The target is a helix-turn-helix domain-containing protein from Bacillales.

Target sequence: MIQEEQEDITAKNLIRQVMAMDLNYMIGVNDASLICGLSPGYIKNLCAEGKIPAKKIGKTWIIDKRYIEKKG

Starting minibinder sequence: SMEATVLFLVRFFKSPEFQAIYQAVKRAPEKAEKYAERGAALIRREAGKHPREFSPAKIEELARGLEEVLQDIANQ

Backbone model:
């Protein structure tokens, strides 16, 4: 449990990381699910497999919506 | 959650109110403490609108972190 602090992001570092993102294109897994019609779980797997460009912050995937194809 | 925090920050950093503070820090770094305090007040107000996502302790962590980032920017 002590080493979990080394994997946690301080608020300062989180703020720096988010400020460096291309903010106009960043969405969460649930928003990606609404766009493409795939389940959130499936999308998380695609992110983990490297099939969708995404950044992992902690346990959370943040996805570049330019790589999400609309359903239909 | 972390996802909610990140998405809130994305929206917050895009806002005209934050952008004005950020530009003020860059333009007048000698007044950085004043503008960093304004940034902290702004993020407290905006995060406070989401009490299910942000406890008071979390809001204070975000406000303090933002204040430090803005002061670091001014000191570069």
């Amino acid at each position: 449990m002590i080493q979990e602090e080394q994997e946690d992001i301080t608020a300062k570092n989180l703020i720096r990381q988010v400020m460096a993102m291309d903010l106009n294109y960043m969405i969460g897994v649930n928003d990606a699910s609404l766009i493409c019609g795939l389940s959130p779980g499936y999308i998380k797997n695609l992110c983990a497999e490297g099939k969708i460009p995404a950044k992992k912050i902690g346990k959370t995937w943040i996805i570049d919506k330019r790589y999400i194809e609309k359903k239909g | 959650s972390m996802e909610a925090t990140v998405l809130f920050l994305v929206r917050f950093f895009k806002s005209p109110e934050f952008q004005a503070i950020y530009q003020a820090v860059k333009r007048a770094p000698e007044k950085a403490e004043k503008y960093a305090e304004r940034g902290a007040a702004l993020i407290r107000r905006e995060a406070g609108k989401h009490p299910r996502e942000f406890s008071p302790a979390k809001i204070e962590e975000l406000a303090r972190g933002l204040e430090e980032v803005l002061q670091d920017i001014a000191n570069q």

All structures and binding outcomes here were predicted by computation, not measured.

## Variant 1: M2E

Binding was modelled for M2E, and the result was a gain over the starting design. In binder helix 1, methionine had rested against target L14 and T60. Glutamate instead lay against the target's G58 and K59, hydrogen bonding to the K59 and T60 backbone and the T60 side chain. These polar groups probably suited a carboxylate better. M2E was kept.

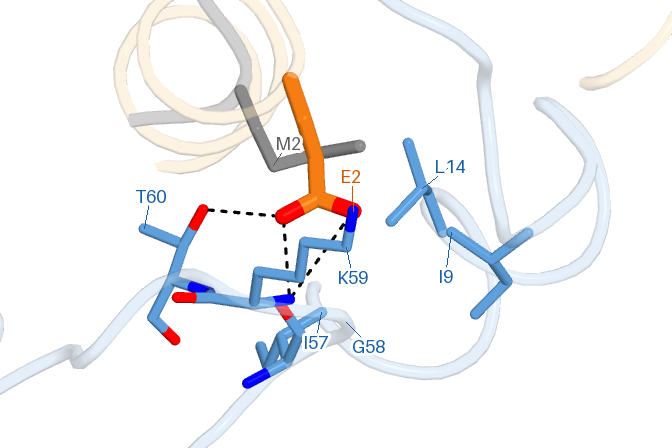
M2E near target L14, G58, K59 and T60, with the old side chain gray, the new one orange and target residues blue. Throughout, dashed lines are the polar contacts of just the one model drawn; the text goes by what most predictions agree on, which may be fewer bonds.

## Variant 2: S1A+L9Y

S1A+L9Y versus the best design so far: weaker predicted binding. Neither residue at binder position 1 touched the target steadily. In helix 1, tyrosine kept leucine's contacts with target I15 and V18 but lost L14, and binder E2 lost its hydrogen bonds to target T60. The ring may have fitted poorly, though it was not tested alone.

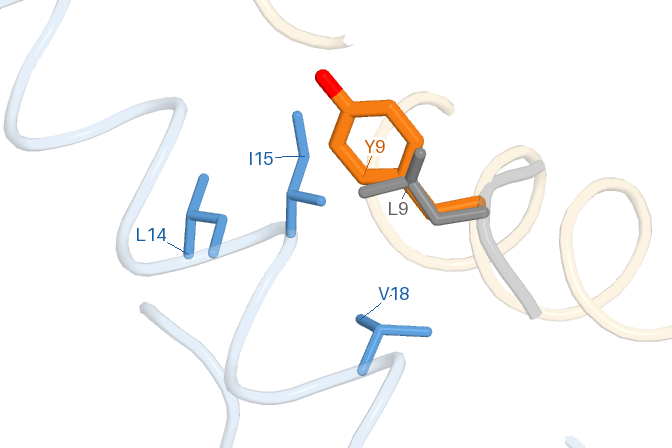
L9Y beside target L14, I15 and V18.

## Variant 3: L9R+G65I

With L9R+G65I, the target was predicted to be held far more weakly. No reliable bound arrangement emerged, so new contacts could not be read. Arginine may have put a charge against hydrophobic target L14, I15 and V18, or isoleucine in binder helix 4 may have crowded target K12 and I15.

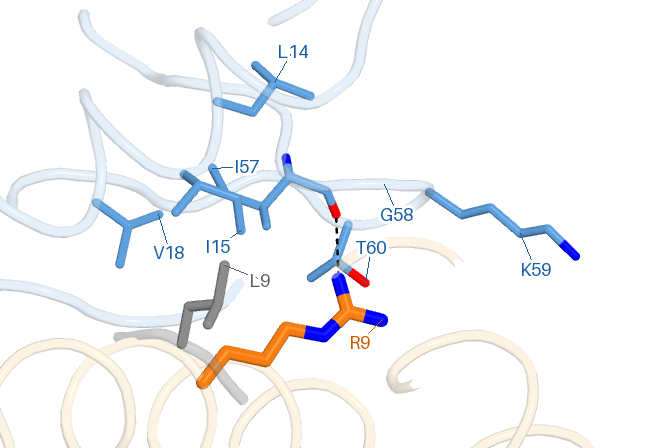
L9R with target residues including L14, I15 and V18.

## Variant 4: F13L

For F13L, predicted binding improved on the best design so far. Leucine in helix 1 met target I15, V18 and M19, just as phenylalanine had. Binder V6 gained target L14, while binder E68 lost its salt bridge to target K12. The contacts did not clearly explain the gain, though leucine may have fitted more comfortably. F13L was carried forward.

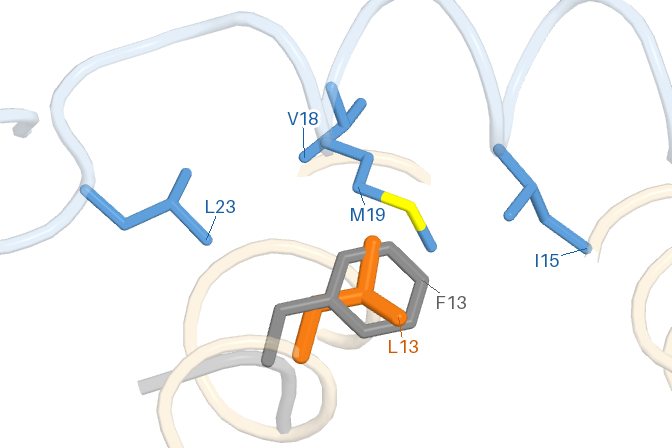
F13L among target I15, V18, M19 and L23.

## Variant 5: L13M

L13M against the best design so far: weaker in the prediction. Methionine also reached target I15, V18 and M19. Despite new contacts from binder helix 4, binder E2 lost its bond to the target T60 backbone, and binder E3 and T5 left target T60 and L14, respectively. Helix 1 may have sat less well, and leucine stayed.

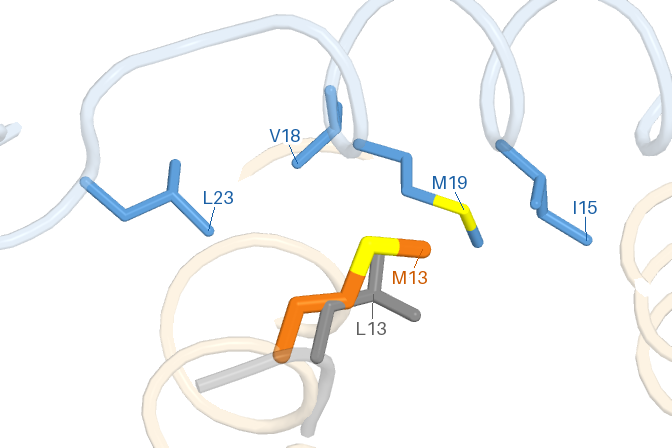
L13M facing target I15, V18 and M19.

## Variant 6: V10M+G65A

With V10M+G65A in place, a tighter hold on the target was expected. In helix 1, valine had reached only target L23, whereas the longer methionine spread across hydrophobic V18, M21, L23, M26, I27 and I62. In helix 4, alanine settled against target A11 and K12, which glycine had only grazed. Either could have helped, and both were kept.

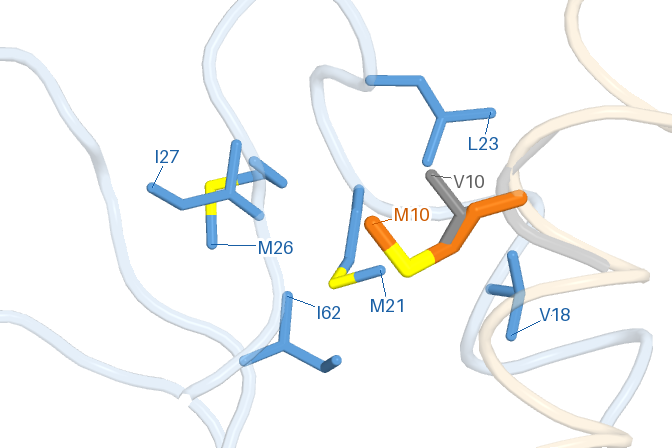
V10M amid target V18, M21, L23, M26, I27 and I62.

## Variant 7: E3R+L62I

Binding computed for E3R+L62I showed a loss relative to the best design so far. In helix 1, glutamate had leaned on target T60; arginine only brushed it and target N30, and binder E2 lost its T60 hydrogen bonds. Position 62 in helix 4 skimmed target A11 and I15 either way. This suggested E3R as the cause without isolating it.

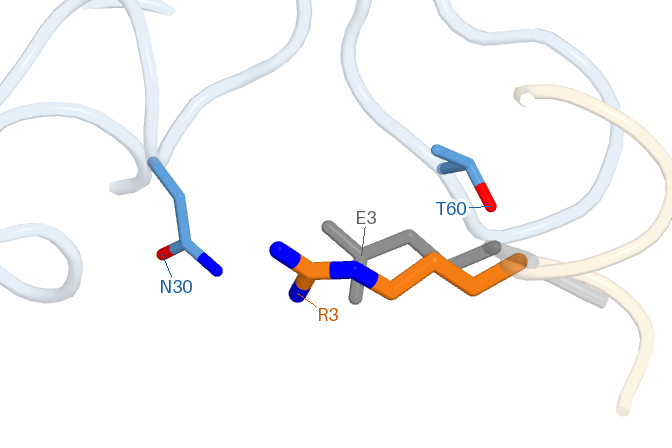
E3R near target N30 and T60.

## Variant 8: E3Q+K14L

E3Q+K14L versus the best design so far: weaker as modelled. Both helix 1 positions kept their partners, target T60 for glutamine and target L23 for leucine, so the contacts left the loss unexplained. Each replacement removed a charge, which may have mattered.

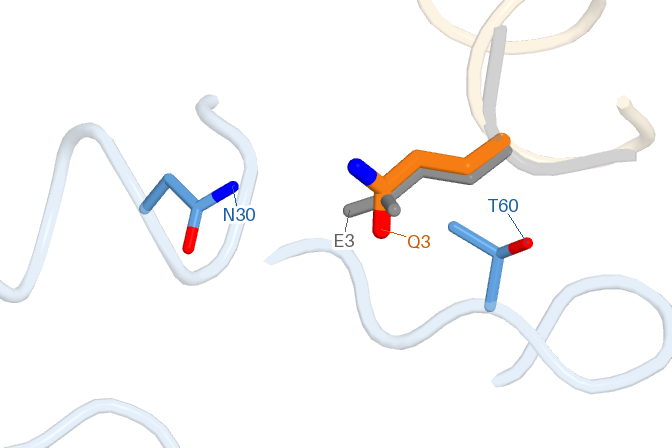
E3Q beside target N30 and T60.

## Variant 9: M10V

Were M10V adopted, the target would be held more weakly, according to the prediction. Valine touched target V18 and L23 but fell short of M21, M26, I27 and I62. Because binder A65 remained, this reversal isolated a benefit of methionine, probably its reach into the hydrophobic patch. Binder M10 was retained.

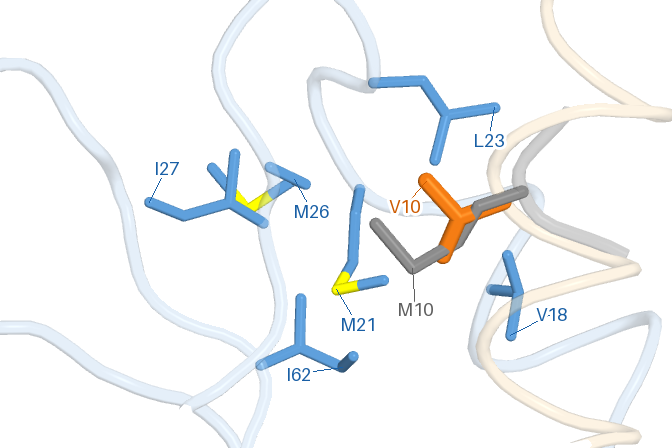
M10V with target V18, M21, L23, M26, I27 and I62.

## Variant 10: L7A

Modelled binding for L7A fell below that of the best design so far. This helix 1 leucine had only skirted target G28 and I62, and alanine made no lasting contact. Binder M10 also lost target V18, so leucine may have supported neighboring packing despite its marginal direct role.

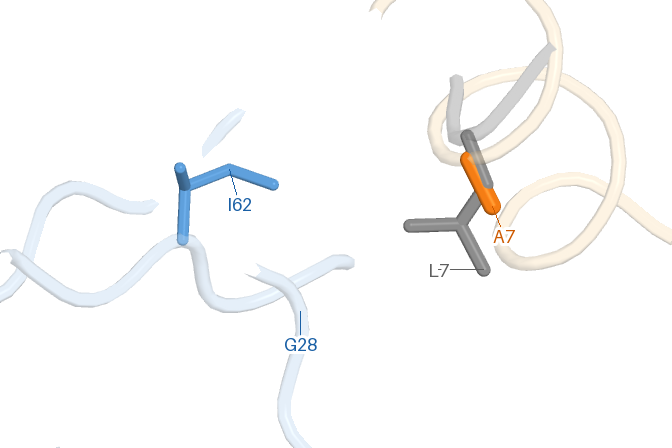
L7A near target G28 and I62.

## Variant 11: E3I

E3I against the best design so far: far weaker predicted binding. Isoleucine still touched target T60, but binder E2 lost its hydrogen bonds to that residue, and binder M10 lost target V18. A branched hydrophobic side chain seemed ill suited to this polar edge.

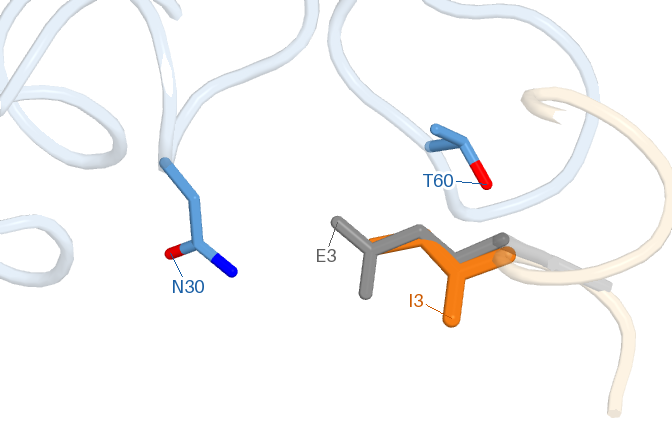
E3I next to target N30 and T60.

## Variant 12: V6A

With V6A, the computed hold on the target was far weaker. Valine in helix 1 had nestled against target strand residues T60 and I62, whereas alanine merely grazed target L14. Binder E2 also lost its packing against target K59 and its bonds to T60. Valine's bulk probably helped seat this end of the helix.

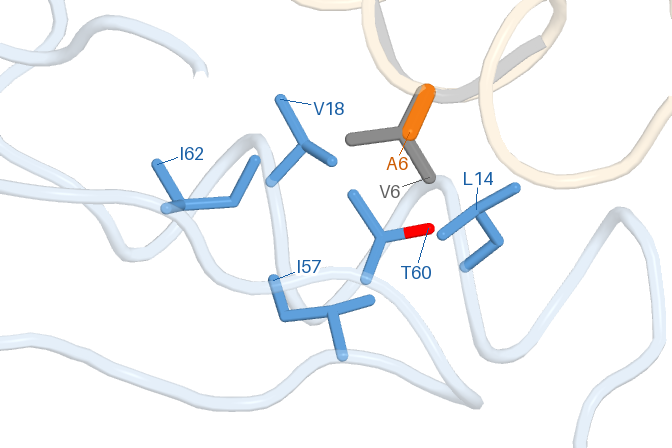
V6A among target L14, I57, T60 and I62.

## Variant 13: L13N+A65R

Binding was predicted for L13N+A65R, giving a large loss relative to the best design so far. The complex was too uncertain to assign contacts. Polar asparagine may have matched target V18 and M19 poorly, while arginine may have crowded target A11 or repelled K12. Their effects could not be separated.

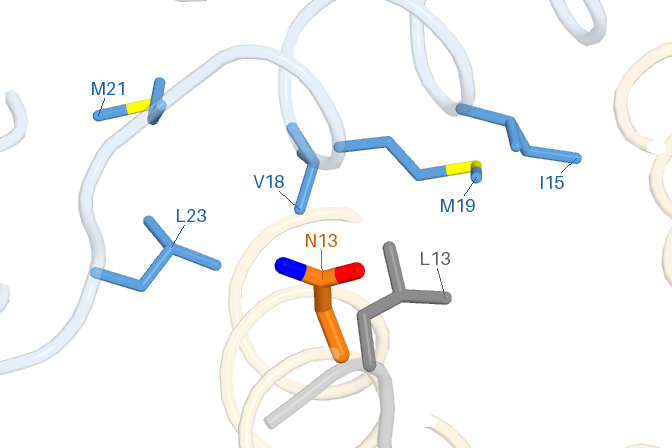
L13N with target I15, V18, M19, M21 and L23.

## Variant 14: K14W

K14W versus the best design so far: much weaker in the model. Tryptophan lay against target L23 as lysine had. Binder Y22 gained target M19, but binder M10 lost target M21. The bulky ring may have disturbed nearby packing, although these small changes hardly explained so large a drop.

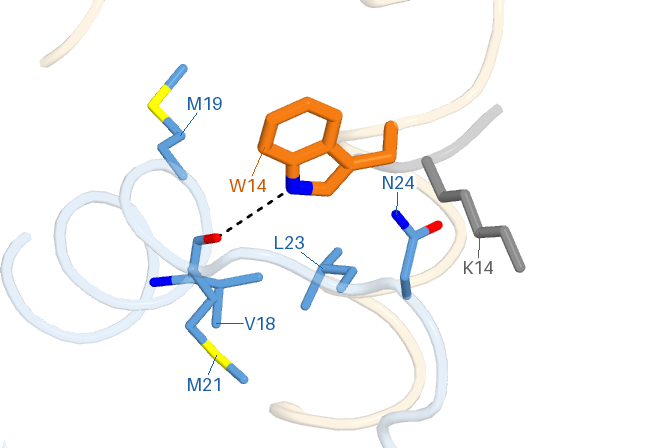
K14W near target M19, M21, L23 and N24.

## Variant 15: L13R

Adopting L13R was predicted to loosen the hold on the target greatly. Arginine kept leucine's contacts with target V18 and M19, added L23 and hydrogen bonded to the V18 backbone. The cost of placing a charge on a hydrophobic surface probably outweighed these additions.

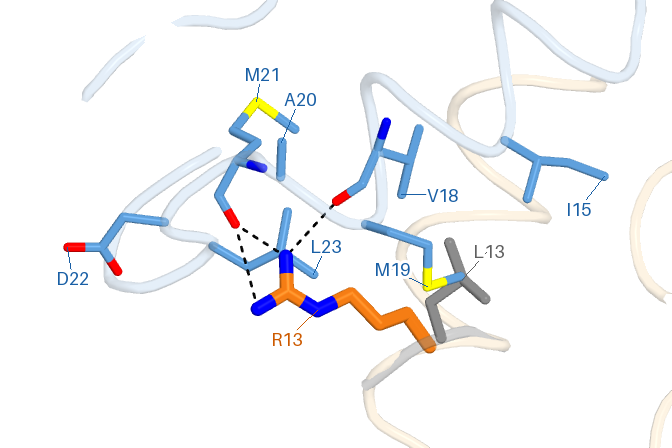
L13R beside target V18, M19 and L23.

## Variant 16: E3F

For E3F, computed binding fell far below the best design so far. Phenylalanine touched target T60 as glutamate had, and no other contact changed to explain the loss. As with isoleucine, trading a carboxylate for a hydrophobic group may have been costly here.

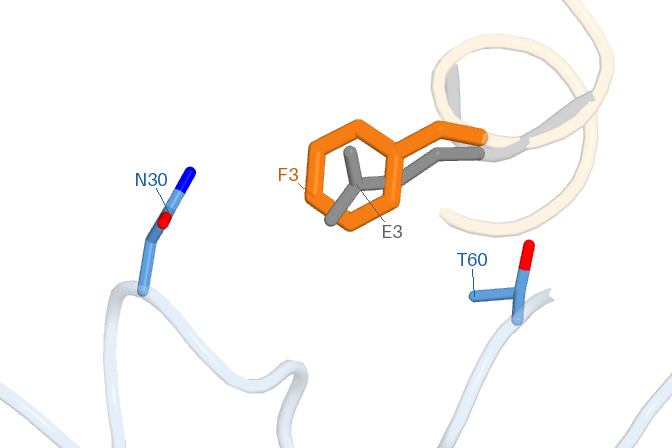
E3F alongside target N30 and T60.

## Variant 17: M10S

M10S against the best design so far: far weaker by prediction. Serine scarcely reached target V18 and L23 and gave up M21, M26, I27 and I62. Small and polar, it presumably left the hydrophobic patch uncovered, consistent with the milder loss for valine.

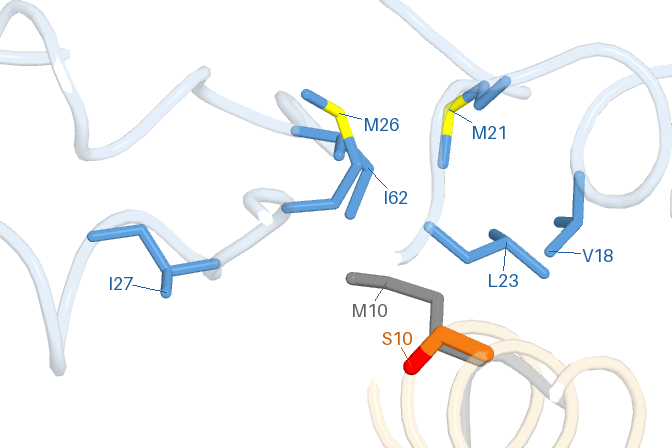
M10S amid target V18, M21, L23, M26, I27 and I62.

## Variant 18: L13A+K14E

With L13A+K14E, the target was expected to be held more weakly. Alanine lost target M19 and only brushed V18 and L23, while glutamate kept little of lysine's contact with target L23. Reduced packing was a plausible cause, but neither replacement could be blamed alone.

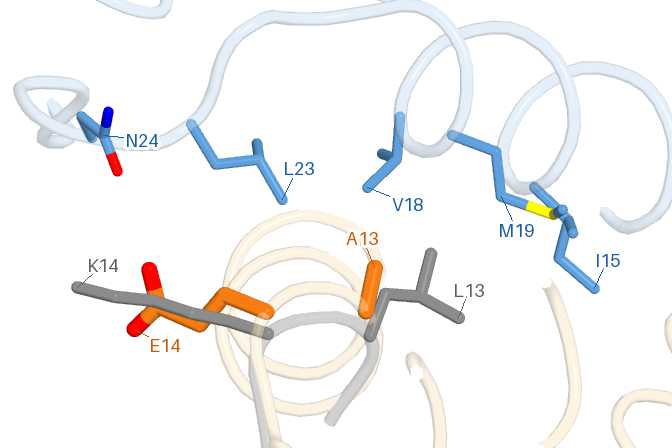
L13A+K14E near target V18, M19, L23 and N24.

## Variant 19: L9M

Binding was modelled for L9M, and the result was a gain over the best design so far. Methionine kept leucine's contacts with target L14, I15 and V18. Binder T5 gained target L14, and binder V6 gained target L14 and I57. The flexible side chain may have fitted better, but those added contacts also appeared in losing variants and could not alone explain the gain. L9M was kept.

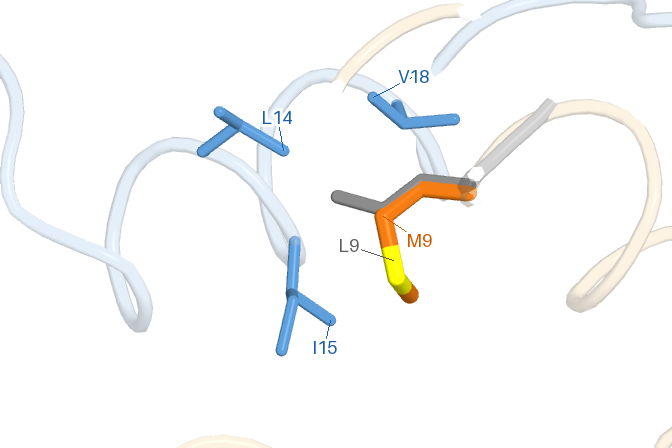
L9M against target L14, I15 and V18.

## The final design

The best design overall carried M2E+L9M+V10M+F13L+G65A. It was predicted to bind far better than the start, with a confidently modelled interface.

Final sequence: SEEATVLFMMRFLKSPEFQAIYQAVKRAPEKAEKYAERGAALIRREAGKHPREFSPAKIEELARALEEVLQDIANQ

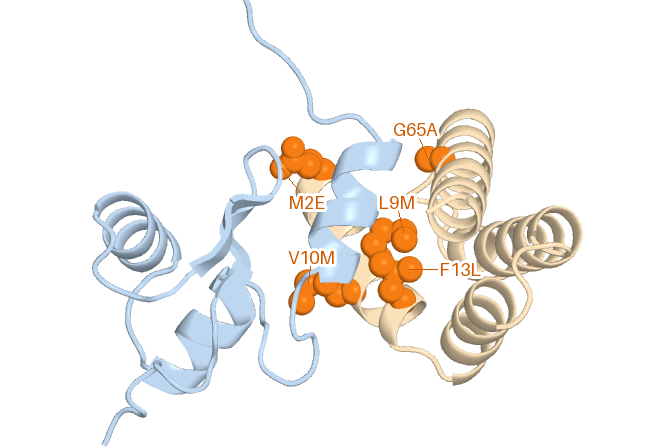
The final complex, with the target pale blue, the binder pale orange and side chains that differ from the start as orange spheres.

## What this target wants from a binder

The predictions favored a hydrophobic face on binder helix 1: valine at 6 against target L14, I57, T60 and I62; methionine at 9 against target L14, I15 and V18; methionine at 10 reaching target V18, M21, L23, M26 and I62; and leucine at 13 against target V18 and M19.

Around that face, they favored glutamate at 2 for hydrogen bonds to target K59 and T60, and retention of binder E3, L7 and K14. In helix 4, alanine at 65 fitted against target A11 and K12, though it was never tested alone. Binder L66, V69 and I73 together covered target I15 and M19, while binder E68 and D72 formed salt bridges with target K12, and D72 also with R16; these positions were not varied.

The predictions disfavored shrinking binder positions 6, 7 or 10, hydrophobic residues at 3, arginine at 13 and tryptophan at 14. Tyrosine or arginine at 9 and large residues at 65 also fared poorly, though these were tried only in pairs. Added contacts alone did not ensure better predicted binding, which appeared to depend on matching each side chain's shape and polarity to the surface it met.